User: The target is a DUF2188 domain-containing protein from Actinokineospora.

Target sequence: MFEPILANYTRDGDDWKVEVTGGDEVLTATAPGLIAARDQADQLAERIAPGDQPRTVVHTLDGDALGFTTAYLTARLATPPPGPPPATDEATTA

Starting antibody Fv: VH: EVQLQQSGAELVKPGASVKLSCTSSGFTFANDYIQWVKQRPEEGLEWIGRIHPILGQVKYDPKFQGKATITVDTSSNTAYLQLNSLTSEDTALYYCTRLEFDDLYTFDYWGQGTLVTVSA VL: DIQMTQSPASLSASVGETVTITCRASGNVGFFLSWFQQKQGKSPQLLVYSASNLADGVPSRFSGSGSGTQYSLKINSLQPEDFGTYYCQHLDSSPFTFGGGTKLEIK

Here is the predicted structure of the unmutated complex.
């Protein structure tokens, strides 16, 4: 029986810290951005539960699953945060 | 493949309670919510609340606080909606739906709906 | 809590016409808005997620746009299978409220 793996993200200054928990194991990583932090979490999850079987990894930002997803999608899609119309010359990617 | 199967129609008296079920197959993956939605025949969709099945976190629309209780039994991959103190305004079709967040909000799965009829 | 105001409440149109349905949010929901189609007697089905992305299998004659508080669903060249009721829903924060719906009827 495979228990879920929990990946919790927090800001640590300019970096992101992720704590990946599976059973009794807790592994951590730090990354400069949320996309990179999730890549690290996936690698840590693989170390905890290697194999071909699917593993449920639950991603949370400060314990909030929706908060993680909205932040990750914002970074992944290179979309400006919700706000004023795109009349500005903002051209950022995460 | 994720499928959501809801329990059968209910005919209940005012003042009673009812507990509806929603069983998921393929539930062993993904970061998601199980949500409950009410639809009365002459009104649109109303969001009742949601539960994160793994984290156990529940949120409700304030209109349904005290009316609705959402729970999950992870061992059976089943979510529940309990409705208390039923009145005629609770007569409606109740859907469970799954919002998968793991990749861009790209899927919604809906149950077939459970009709609850509150009649004296 | 954010409320979604959807307009029009009903709309009659002919096959081949182009229609636009709108939703206005009482607060900023960013791109976290979905559109659903519900045909008579069926469960709702996702059409658009993240304001502008089509769900799998949705024809390209559908398009979503908007951000912040103003959102539109456009259906080009209506087909017979497009008639039904359309809902928006925001997914920014709980509660995930729906718009009041738009019933699209054949003229």
């Amino acid at each position: 029986m495979f228990e879920p793996i929990l990946a919790n993200y927090t800001r640590d200054g300019d970096d992101w810290k992720v704590e990946v928990t599976g059973g009794d194991e807790v592994l951590t990583a730090t990354a400069p951005g949320l996309i990179a932090a999730r890549d690290q979490a996936d690698q840590l999850a693989e170390r905890i539960a290697p194999g071909d079987q699917p593993r449920t990894v639950v991603h949370t930002l400060d314990g909030d699953a929706l908060g993680f997803t909205t932040a990750y999608l914002t970074a992944r899609l290179a979309t400006p945060p919700p706000g004023p119309p795109p009349a500005t010359d903002e051209a950022t990617t995460a | 493949e994720v499928q959501l199967q809801q329990s059968g129609a209910e005919l209940v008296k005012p003042g009673a309670s009812v507990k509806l079920s929603c069983t998921s197959s393929g539930f062993t993956f993904a970061n998601d919510y199980i949500q409950w939605v009410k639809q009365r025949p002459e009104e649109g969709l109303e969001w009742i609340g949601r539960i994160h099945p793994i984290l156990g976190q529940v949120k409700y629309d304030p209109k349904f606080q005290g009316k609705a209780t959402i729970t999950v039994d992870t061992s059976s991959n089943t979510a529940y909606l309990q409705l208390n103190s039923l009145t005629s305004e609770d007569t409606a079709l109740y859907y469970c739906t799954r919002l998968e967040f793991d990749d861009l909000y790209t899927f919604d799965y809906w149950g077939q709906g459970t009709l609850v009829t509150v009649s004296a | 809590d954010i409320q979604m105001t959807q307009s029009p409440a009903s709309l009659s149109a002919s096959v081949g016409e182009t229609v636009t349905i709108t939703c206005r949010a009482s607060g900023n929901v960013g791109f976290f808005l979905s559109w659903f189609q519900q045909k008579q007697g069926k469960s709702p089905q996702l059409l658009v997620y993240s304001a502008s992305n089509l769900a799998d299998g949705v024809p390209s004659r559908f398009s979503g746009s908007g951000s912040g508080t103003q959102y539109s669903l456009k259906i080009n060249s209506l087909q017979p299978e497009d008639f039904g009721t359309y809902y928006c829903q925001h997914l920014d924060s709980s509660p995930f409220t729906f718009g009041g719906g738009t019933k699209l009827e054949i003229k």

Model: All structures and binding effects discussed here are predicted by computation, not measured.

User: Numbering each chain sequentially, what does heavy-chain Asn31Tyr + Ile54Asn with light-chain Asn28Val + Phe31Met do?

Model: Heavy-chain Asn31 rests on target Val58, and Ile54 on target Pro4, Thr56 and Val58; neither light-chain residue makes steady contact. The variant is far inferior by the score and cannot be placed reliably. A polar Asn54 may suit that largely nonpolar patch poorly.

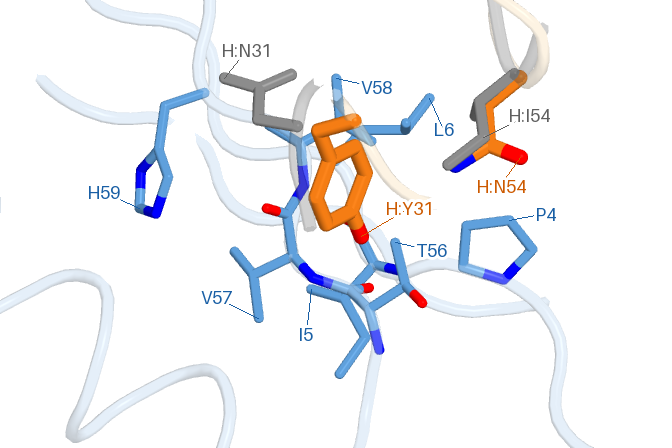
Heavy-chain Asn31Tyr + Ile54Asn is overlaid on the earlier pose near target Pro4, Thr56 and Val58, with old side chains gray, new ones orange and target residues blue. Here and below, any dashes link polar atoms that lie close in one sampled model; the text counts only contacts that most of the models share.

User: What about heavy-chain Phe101Ala with light-chain Ser50Thr?

Model: Phe101, in CDR-H3, lies against target Ala65 and Thr69, while Ser50 has no stable contact. Far superior by the score, this becomes the current lead. The antibody shifts, and its Ala101 backbone hydrogen-bonds to target Thr69. Removing the ring may let the loop settle against the helix, though Thr50 could contribute indirectly.

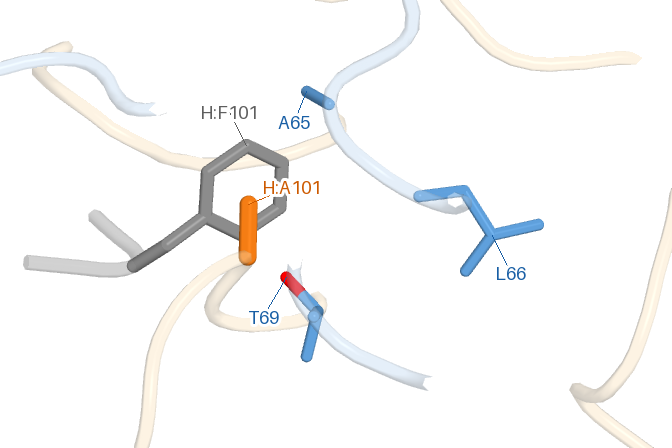
Heavy-chain Phe101Ala is shown with target Ala65, Leu66 and Thr69.

User: And heavy-chain Tyr33His + Ala101Val with light-chain Ser52Ala + Phe96Ile?

Model: Tyr33 hydrogen-bonds to the backbone of target Leu66, a residue Phe96 also contacts. Ala101 bonds to target Thr69, and Ser52 has no steady partner. The result is inferior by the score. In a shifted pose, His33 and heavy-chain Arg50 meet Leu66, but Ile96 loses it and Val101 only grazes Thr69, losses that may explain the drop.

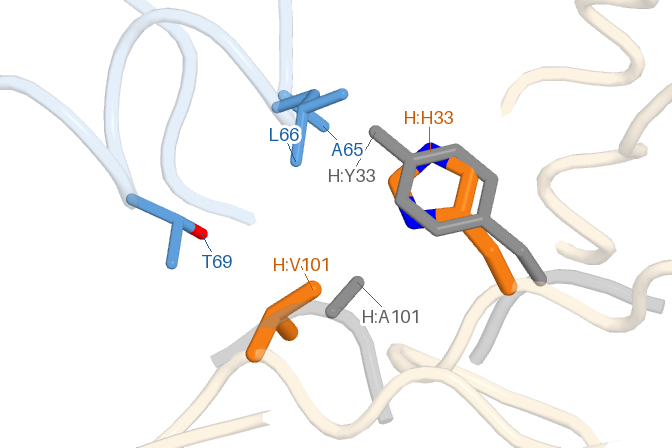
Heavy-chain Tyr33His + Ala101Val appears beside target Ala65, Leu66 and Thr69.

User: How does light-chain Phe31Ile + Asp92Ser fare?

Model: Phe31 leans on target Leu77, and Asp92 brushes target Leu66 and Thr70. By the score, the pair is far inferior. Ile31 keeps Leu77, and heavy-chain Asn31 gains a hydrogen bond to the target Val57 backbone. However, heavy-chain Ala101 loses its bond to target Thr69, a possible cause.

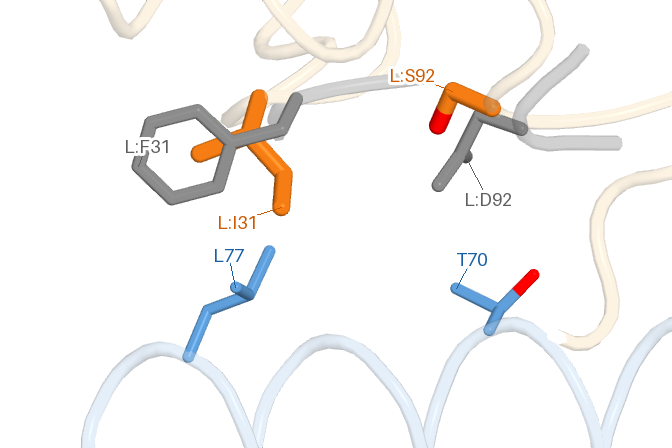
Light-chain Phe31Ile + Asp92Ser is shown with target Thr70 and Leu77.

User: What of heavy-chain Asn31Trp + Tyr33Phe with light-chain Ser52Gly + Asn53Arg?

Model: Asn31 contacts target Val58 and Tyr33 bonds to target Leu66; the light-chain pair has no steady contact. This trial is far inferior by the score. The pose moves, putting Trp31 on target Thr56, which heavy-chain Ile54 loses, and Phe33 on target Ala65 and Leu66. The bulky tryptophan may displace its neighbor.

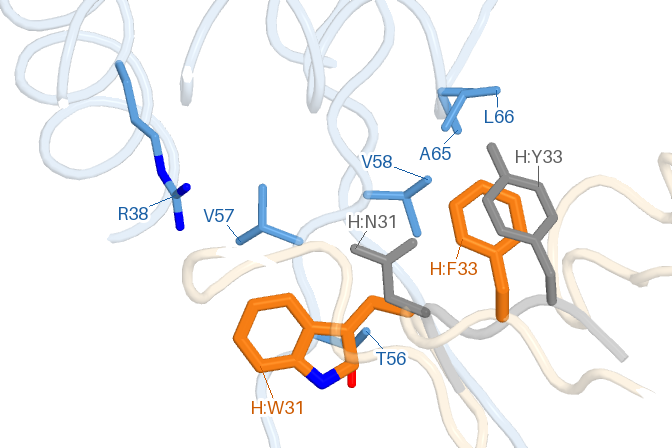
Heavy-chain Asn31Trp + Tyr33Phe appears near target Thr56, Val58, Ala65 and Leu66.

User: And heavy-chain Tyr33Ile + Leu55Tyr + Asp102Ile with light-chain Asp92Leu?

Model: Tyr33 bonds to target Leu66, which Asp92 skims; Leu55 covers target Val58; and Asp102 forms a salt bridge with target Arg38. The design is far inferior by the score, with no dependable pose. Isoleucine can replace neither the hydroxyl nor the charge, but the cause is not isolated.

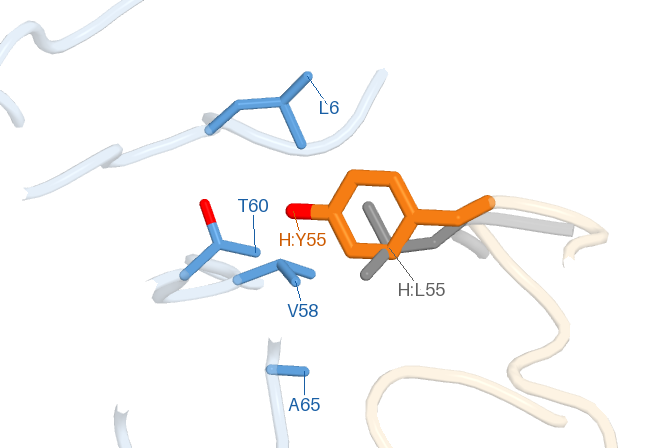
Heavy-chain Leu55Tyr is overlaid on the earlier pose near target Leu6, Val58 and Thr60.

User: What follows from heavy-chain Ile54Arg + Asp103Ser with light-chain Phe32Tyr + Leu91Asn?

Model: Ile54 sits on the target's Pro4 and Val58 patch, and Phe32 on target Thr70 and Leu73, whose helix Asp103 and Leu91 touch lightly. This set is far inferior by the score, and its placement is uncertain. Making three hydrophobic side chains more polar plausibly spoils the fit.

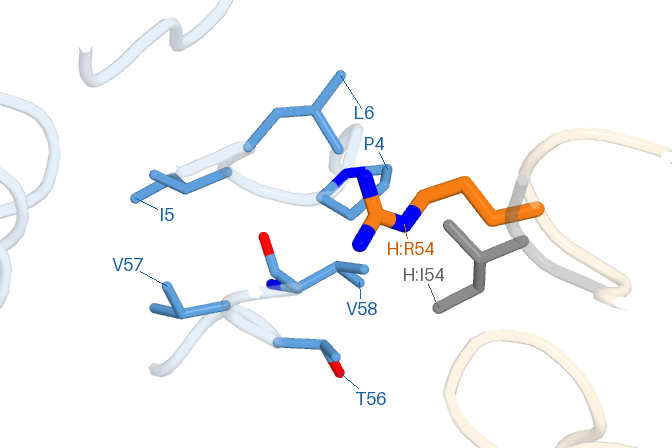
Heavy-chain Ile54Arg is overlaid on the earlier pose near target Pro4, Thr56 and Val58.

User: How about heavy-chain Asp103Gly with light-chain Phe32Tyr?

Model: Asp103 grazes target Leu73, while Phe32 presses on it and on target Thr70. The pair proves far inferior by the score and yields no trustworthy pose. The added hydroxyl may be hard to bury, or glycine may loosen CDR-H3.

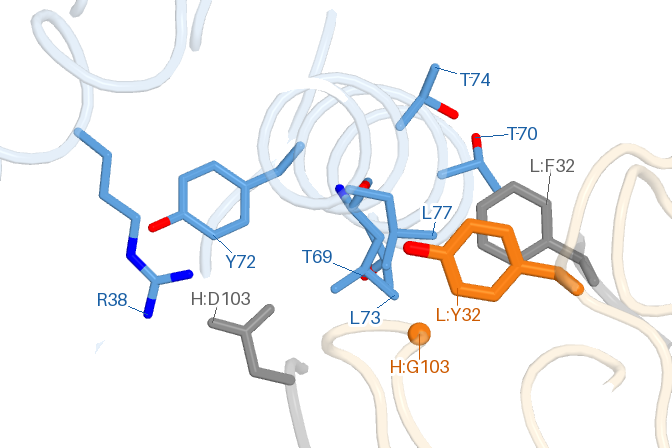
Light-chain Phe32Tyr and heavy-chain Asp103Gly are overlaid on the earlier pose near target Thr70 and Leu73.

User: And heavy-chain Pro53Val with light-chain Val29Ile + Phe31Ile + Asp92Ser?

Model: Pro53 and Val29 lack steady contacts, Phe31 meets target Leu77, and Asp92 brushes target Leu66 and Thr70. The combination is superior by the score and becomes the current lead. Ile31 and Ser92 preserve those contacts, and heavy-chain Leu104 gains Leu66. Since Phe31Ile + Asp92Ser did badly alone, Val53, Ile29 or both make the difference, perhaps by adjusting loop shape.

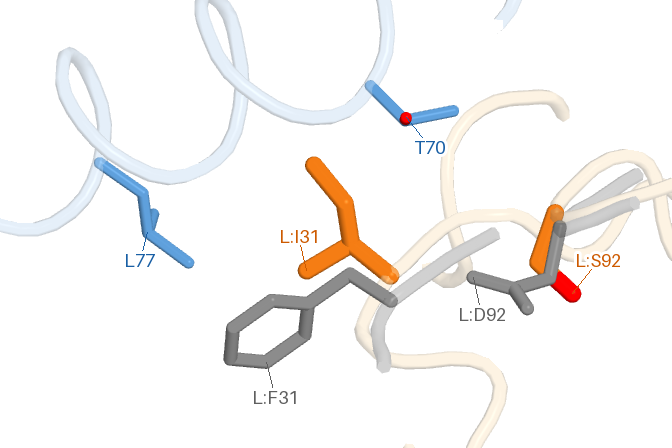
Light-chain Phe31Ile + Asp92Ser appears beside target Thr70 and Leu77.

User: What does heavy-chain Tyr33Phe + Gly56Lys do?

Model: Tyr33 hydrogen-bonds to the target Leu66 backbone, and Gly56 has no regular partner. Superior by the score, this takes over as the current lead. Phe33 lies against Leu66, while Lys56 makes no steady contact. Nonpolar packing apparently suffices here, so the earlier setback involving Phe33 may reflect its companions. Either substitution could supply the gain.

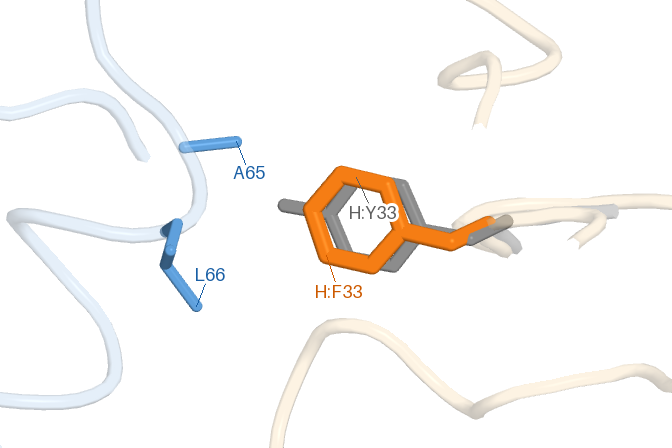
Heavy-chain Tyr33Phe is shown with target Ala65 and Leu66.

User: What about heavy-chain Ala101Phe with light-chain Ile31Phe + Phe32Leu + Ser92Phe?

Model: Ala101 bonds to target Thr69, Ile31 meets target Leu77, Phe32 covers target Thr70 and Leu73, and Ser92 skims the same helix. By the score, this is far inferior. The pose shifts, and although Phe92 gains a backbone hydrogen bond to Thr70, the bond at heavy-chain 101 disappears and heavy-chain Leu104 leaves target Leu66 and Thr69. Added bulk may unseat CDR-H3.

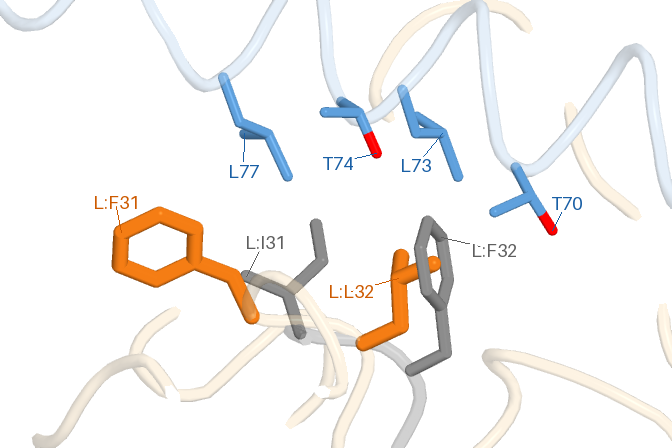
Light-chain Ile31Phe + Phe32Leu appears near target Thr70, Leu73 and Leu77.

User: And light-chain Thr50Ser + Ser93Asn?

Model: Thr50 has no lasting contact, and Ser93 just reaches target Leu66. The variant is far inferior by the score. Neither new residue touches the target steadily, and so small a contact change does not explain the result.

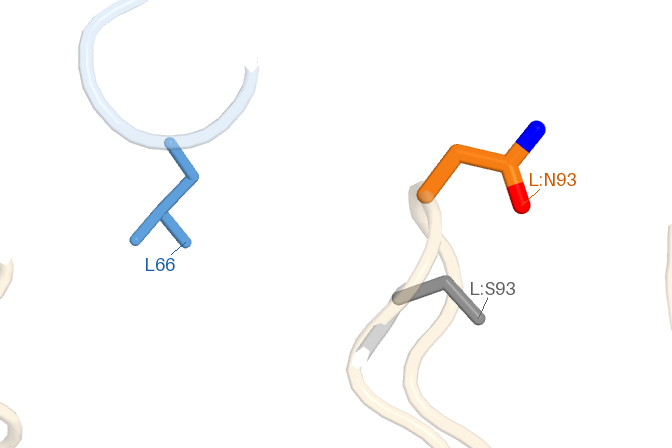
Light-chain Ser93Asn is shown with target Leu66.

User: How does heavy-chain Asp103Gly with light-chain Phe32Leu + Leu91Gly + Ser94Val fare?

Model: Phe32 rests on target Thr70 and Leu73, and the others only graze that helix. This trial comes out far inferior by the score. Leu32 keeps just Leu73, and despite new contacts in a shifted pose, heavy-chain Ile54 loses target Pro4 and heavy-chain Leu104 loses target Leu66 and Thr69. Smaller side chains may leave the loops poorly supported.

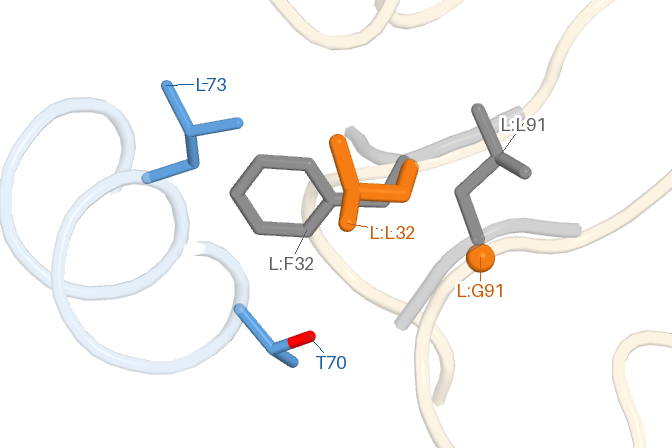
Light-chain Phe32Leu + Leu91Gly appears near target Thr70 and Leu73, with the old binder overlaid on the new pose.

User: What of heavy-chain Ala30Gly with light-chain Ser93Asn?

Model: Ala30 lightly touches target Thr56, as Ser93 does target Leu66. The result is about level by the score, so the current lead stays. Gly30 loses its contact, while Asn93 still brushes Leu66. Asn93 thus seems tolerated, which points to light-chain Thr50Ser as the earlier problem.

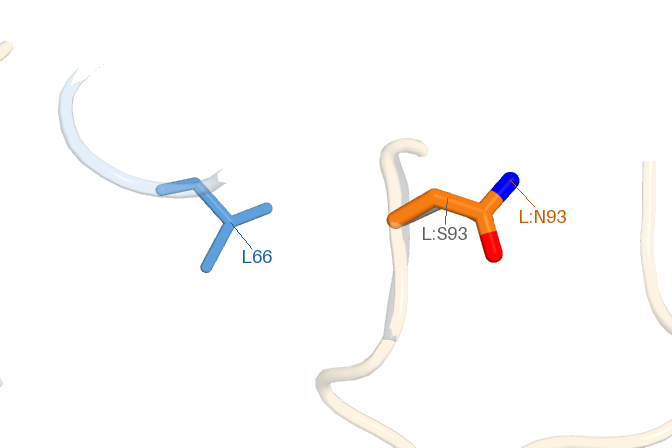
Light-chain Ser93Asn appears beside target Leu66.

User: And heavy-chain Ala30Gly + Asp108Ser?

Model: Ala30 skims target Thr56, and Asp108 has no steady contact. By the score, little changes, and neither substitution is kept. Neither new residue engages the target, suggesting that both positions are peripheral.

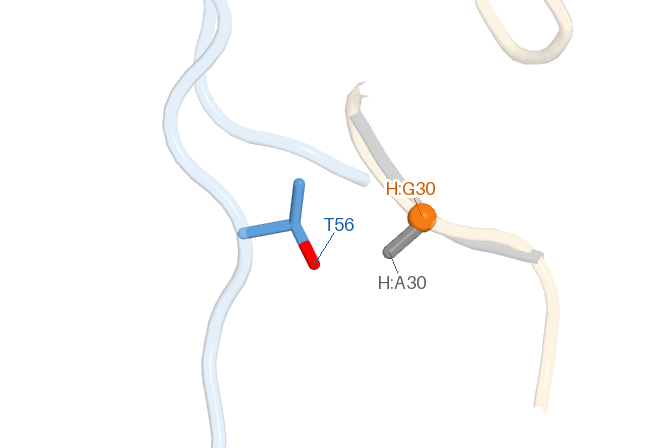
Heavy-chain Ala30Gly is shown with target Thr56.

User: What happens with heavy-chain Thr28Asn + Ile54Val + Asp102Arg and light-chain Phe32Tyr?

Model: Ile54 contacts target Pro4 and Val58, and Phe32 target Thr70 and Leu73. Asp102 now only grazes target Arg38 and nearby residues, and Thr28 has no steady partner. The design is far inferior by the score and cannot be positioned with confidence, like every Tyr32 variant before it. That casts suspicion on the hydroxyl, although Arg102 might also repel Arg38.

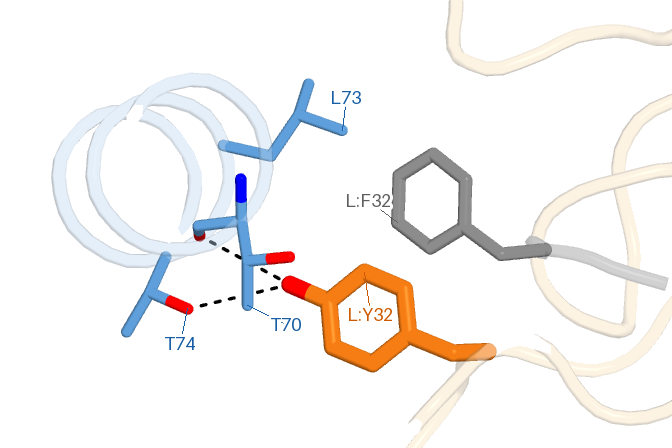
Light-chain Phe32Tyr appears near target Thr70, Leu73 and Thr74.

User: How about heavy-chain Ile54Val + Leu99Phe + Asp108Ser with light-chain Phe32Leu?

Model: Ile54 and Phe32 hold those same patches, while Leu99 and Asp108 lack steady contacts. This set is far inferior by the score. Val54 retains target Pro4 and Val58, but the pose shifts and Leu32 loses target Leu73. Phe99 lands on target Thr69, while heavy-chain Ala101 and Leu104 lose their hold there. Crowding by the new ring, or loss of the light-chain ring, may be responsible.

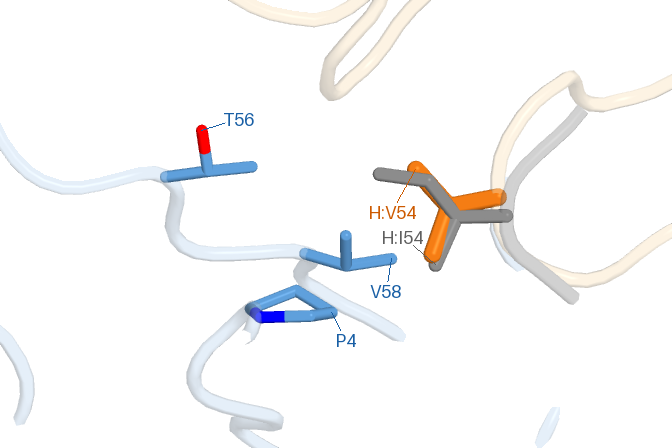
Heavy-chain Ile54Val is shown with target Pro4, Thr56 and Val58.

User: Which design is best overall, and what does this target want?

Model: The best carries heavy-chain Tyr33Phe + Pro53Val + Gly56Lys + Phe101Ala and light-chain Val29Ile + Phe31Ile + Ser50Thr + Asp92Ser. It is far superior to the start by the score, with a confidently predicted interface.

Its sequence: VH: EVQLQQSGAELVKPGASVKLSCTSSGFTFANDFIQWVKQRPEEGLEWIGRIHVILKQVKYDPKFQGKATITVDTSSNTAYLQLNSLTSEDTALYYCTRLEADDLYTFDYWGQGTLVTVSA VL: DIQMTQSPASLSASVGETVTITCRASGNIGIFLSWFQQKQGKSPQLLVYTASNLADGVPSRFSGSGSGTQYSLKINSLQPEDFGTYYCQHLSSSPFTFGGGTKLEIK

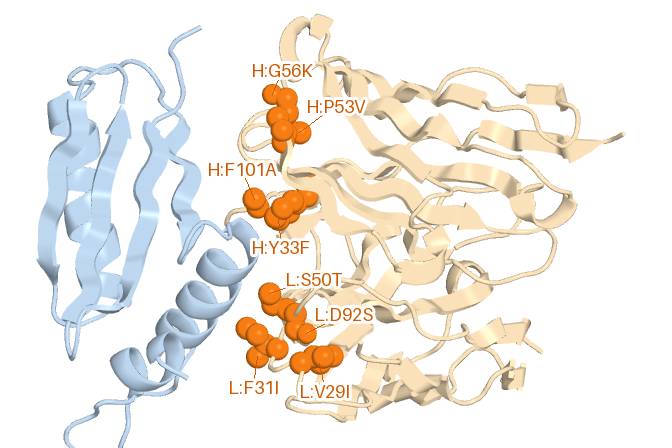
The whole final complex is shown with the target pale blue, the binder pale orange and side chains that differ from the start as orange spheres.

The predictions favor mostly hydrophobic coverage of two target surfaces. On the strand side, heavy-chain Asn31, His52, Ile54 and Leu55 surround target Val58, with Ile54 also reaching target Pro4, and heavy-chain Gln57 hydrogen-bonds to the target Gly63 backbone. On the helix, heavy-chain Phe33 and Leu104 and light-chain Phe96 gather around target Leu66, light-chain Phe32 covers target Thr70 and Leu73, and light-chain Ile31 meets target Leu77.

They also favor a small residue at heavy-chain 101, whose backbone bonds to target Thr69, and probably threonine at light-chain 50, despite its lack of steady contact. They argue against tyrosine or leucine at light-chain 32, polar residues at heavy-chain 54, and extra bulk at heavy-chain 99 or 101. Each of these preferences is inferred from substitutions made in combination.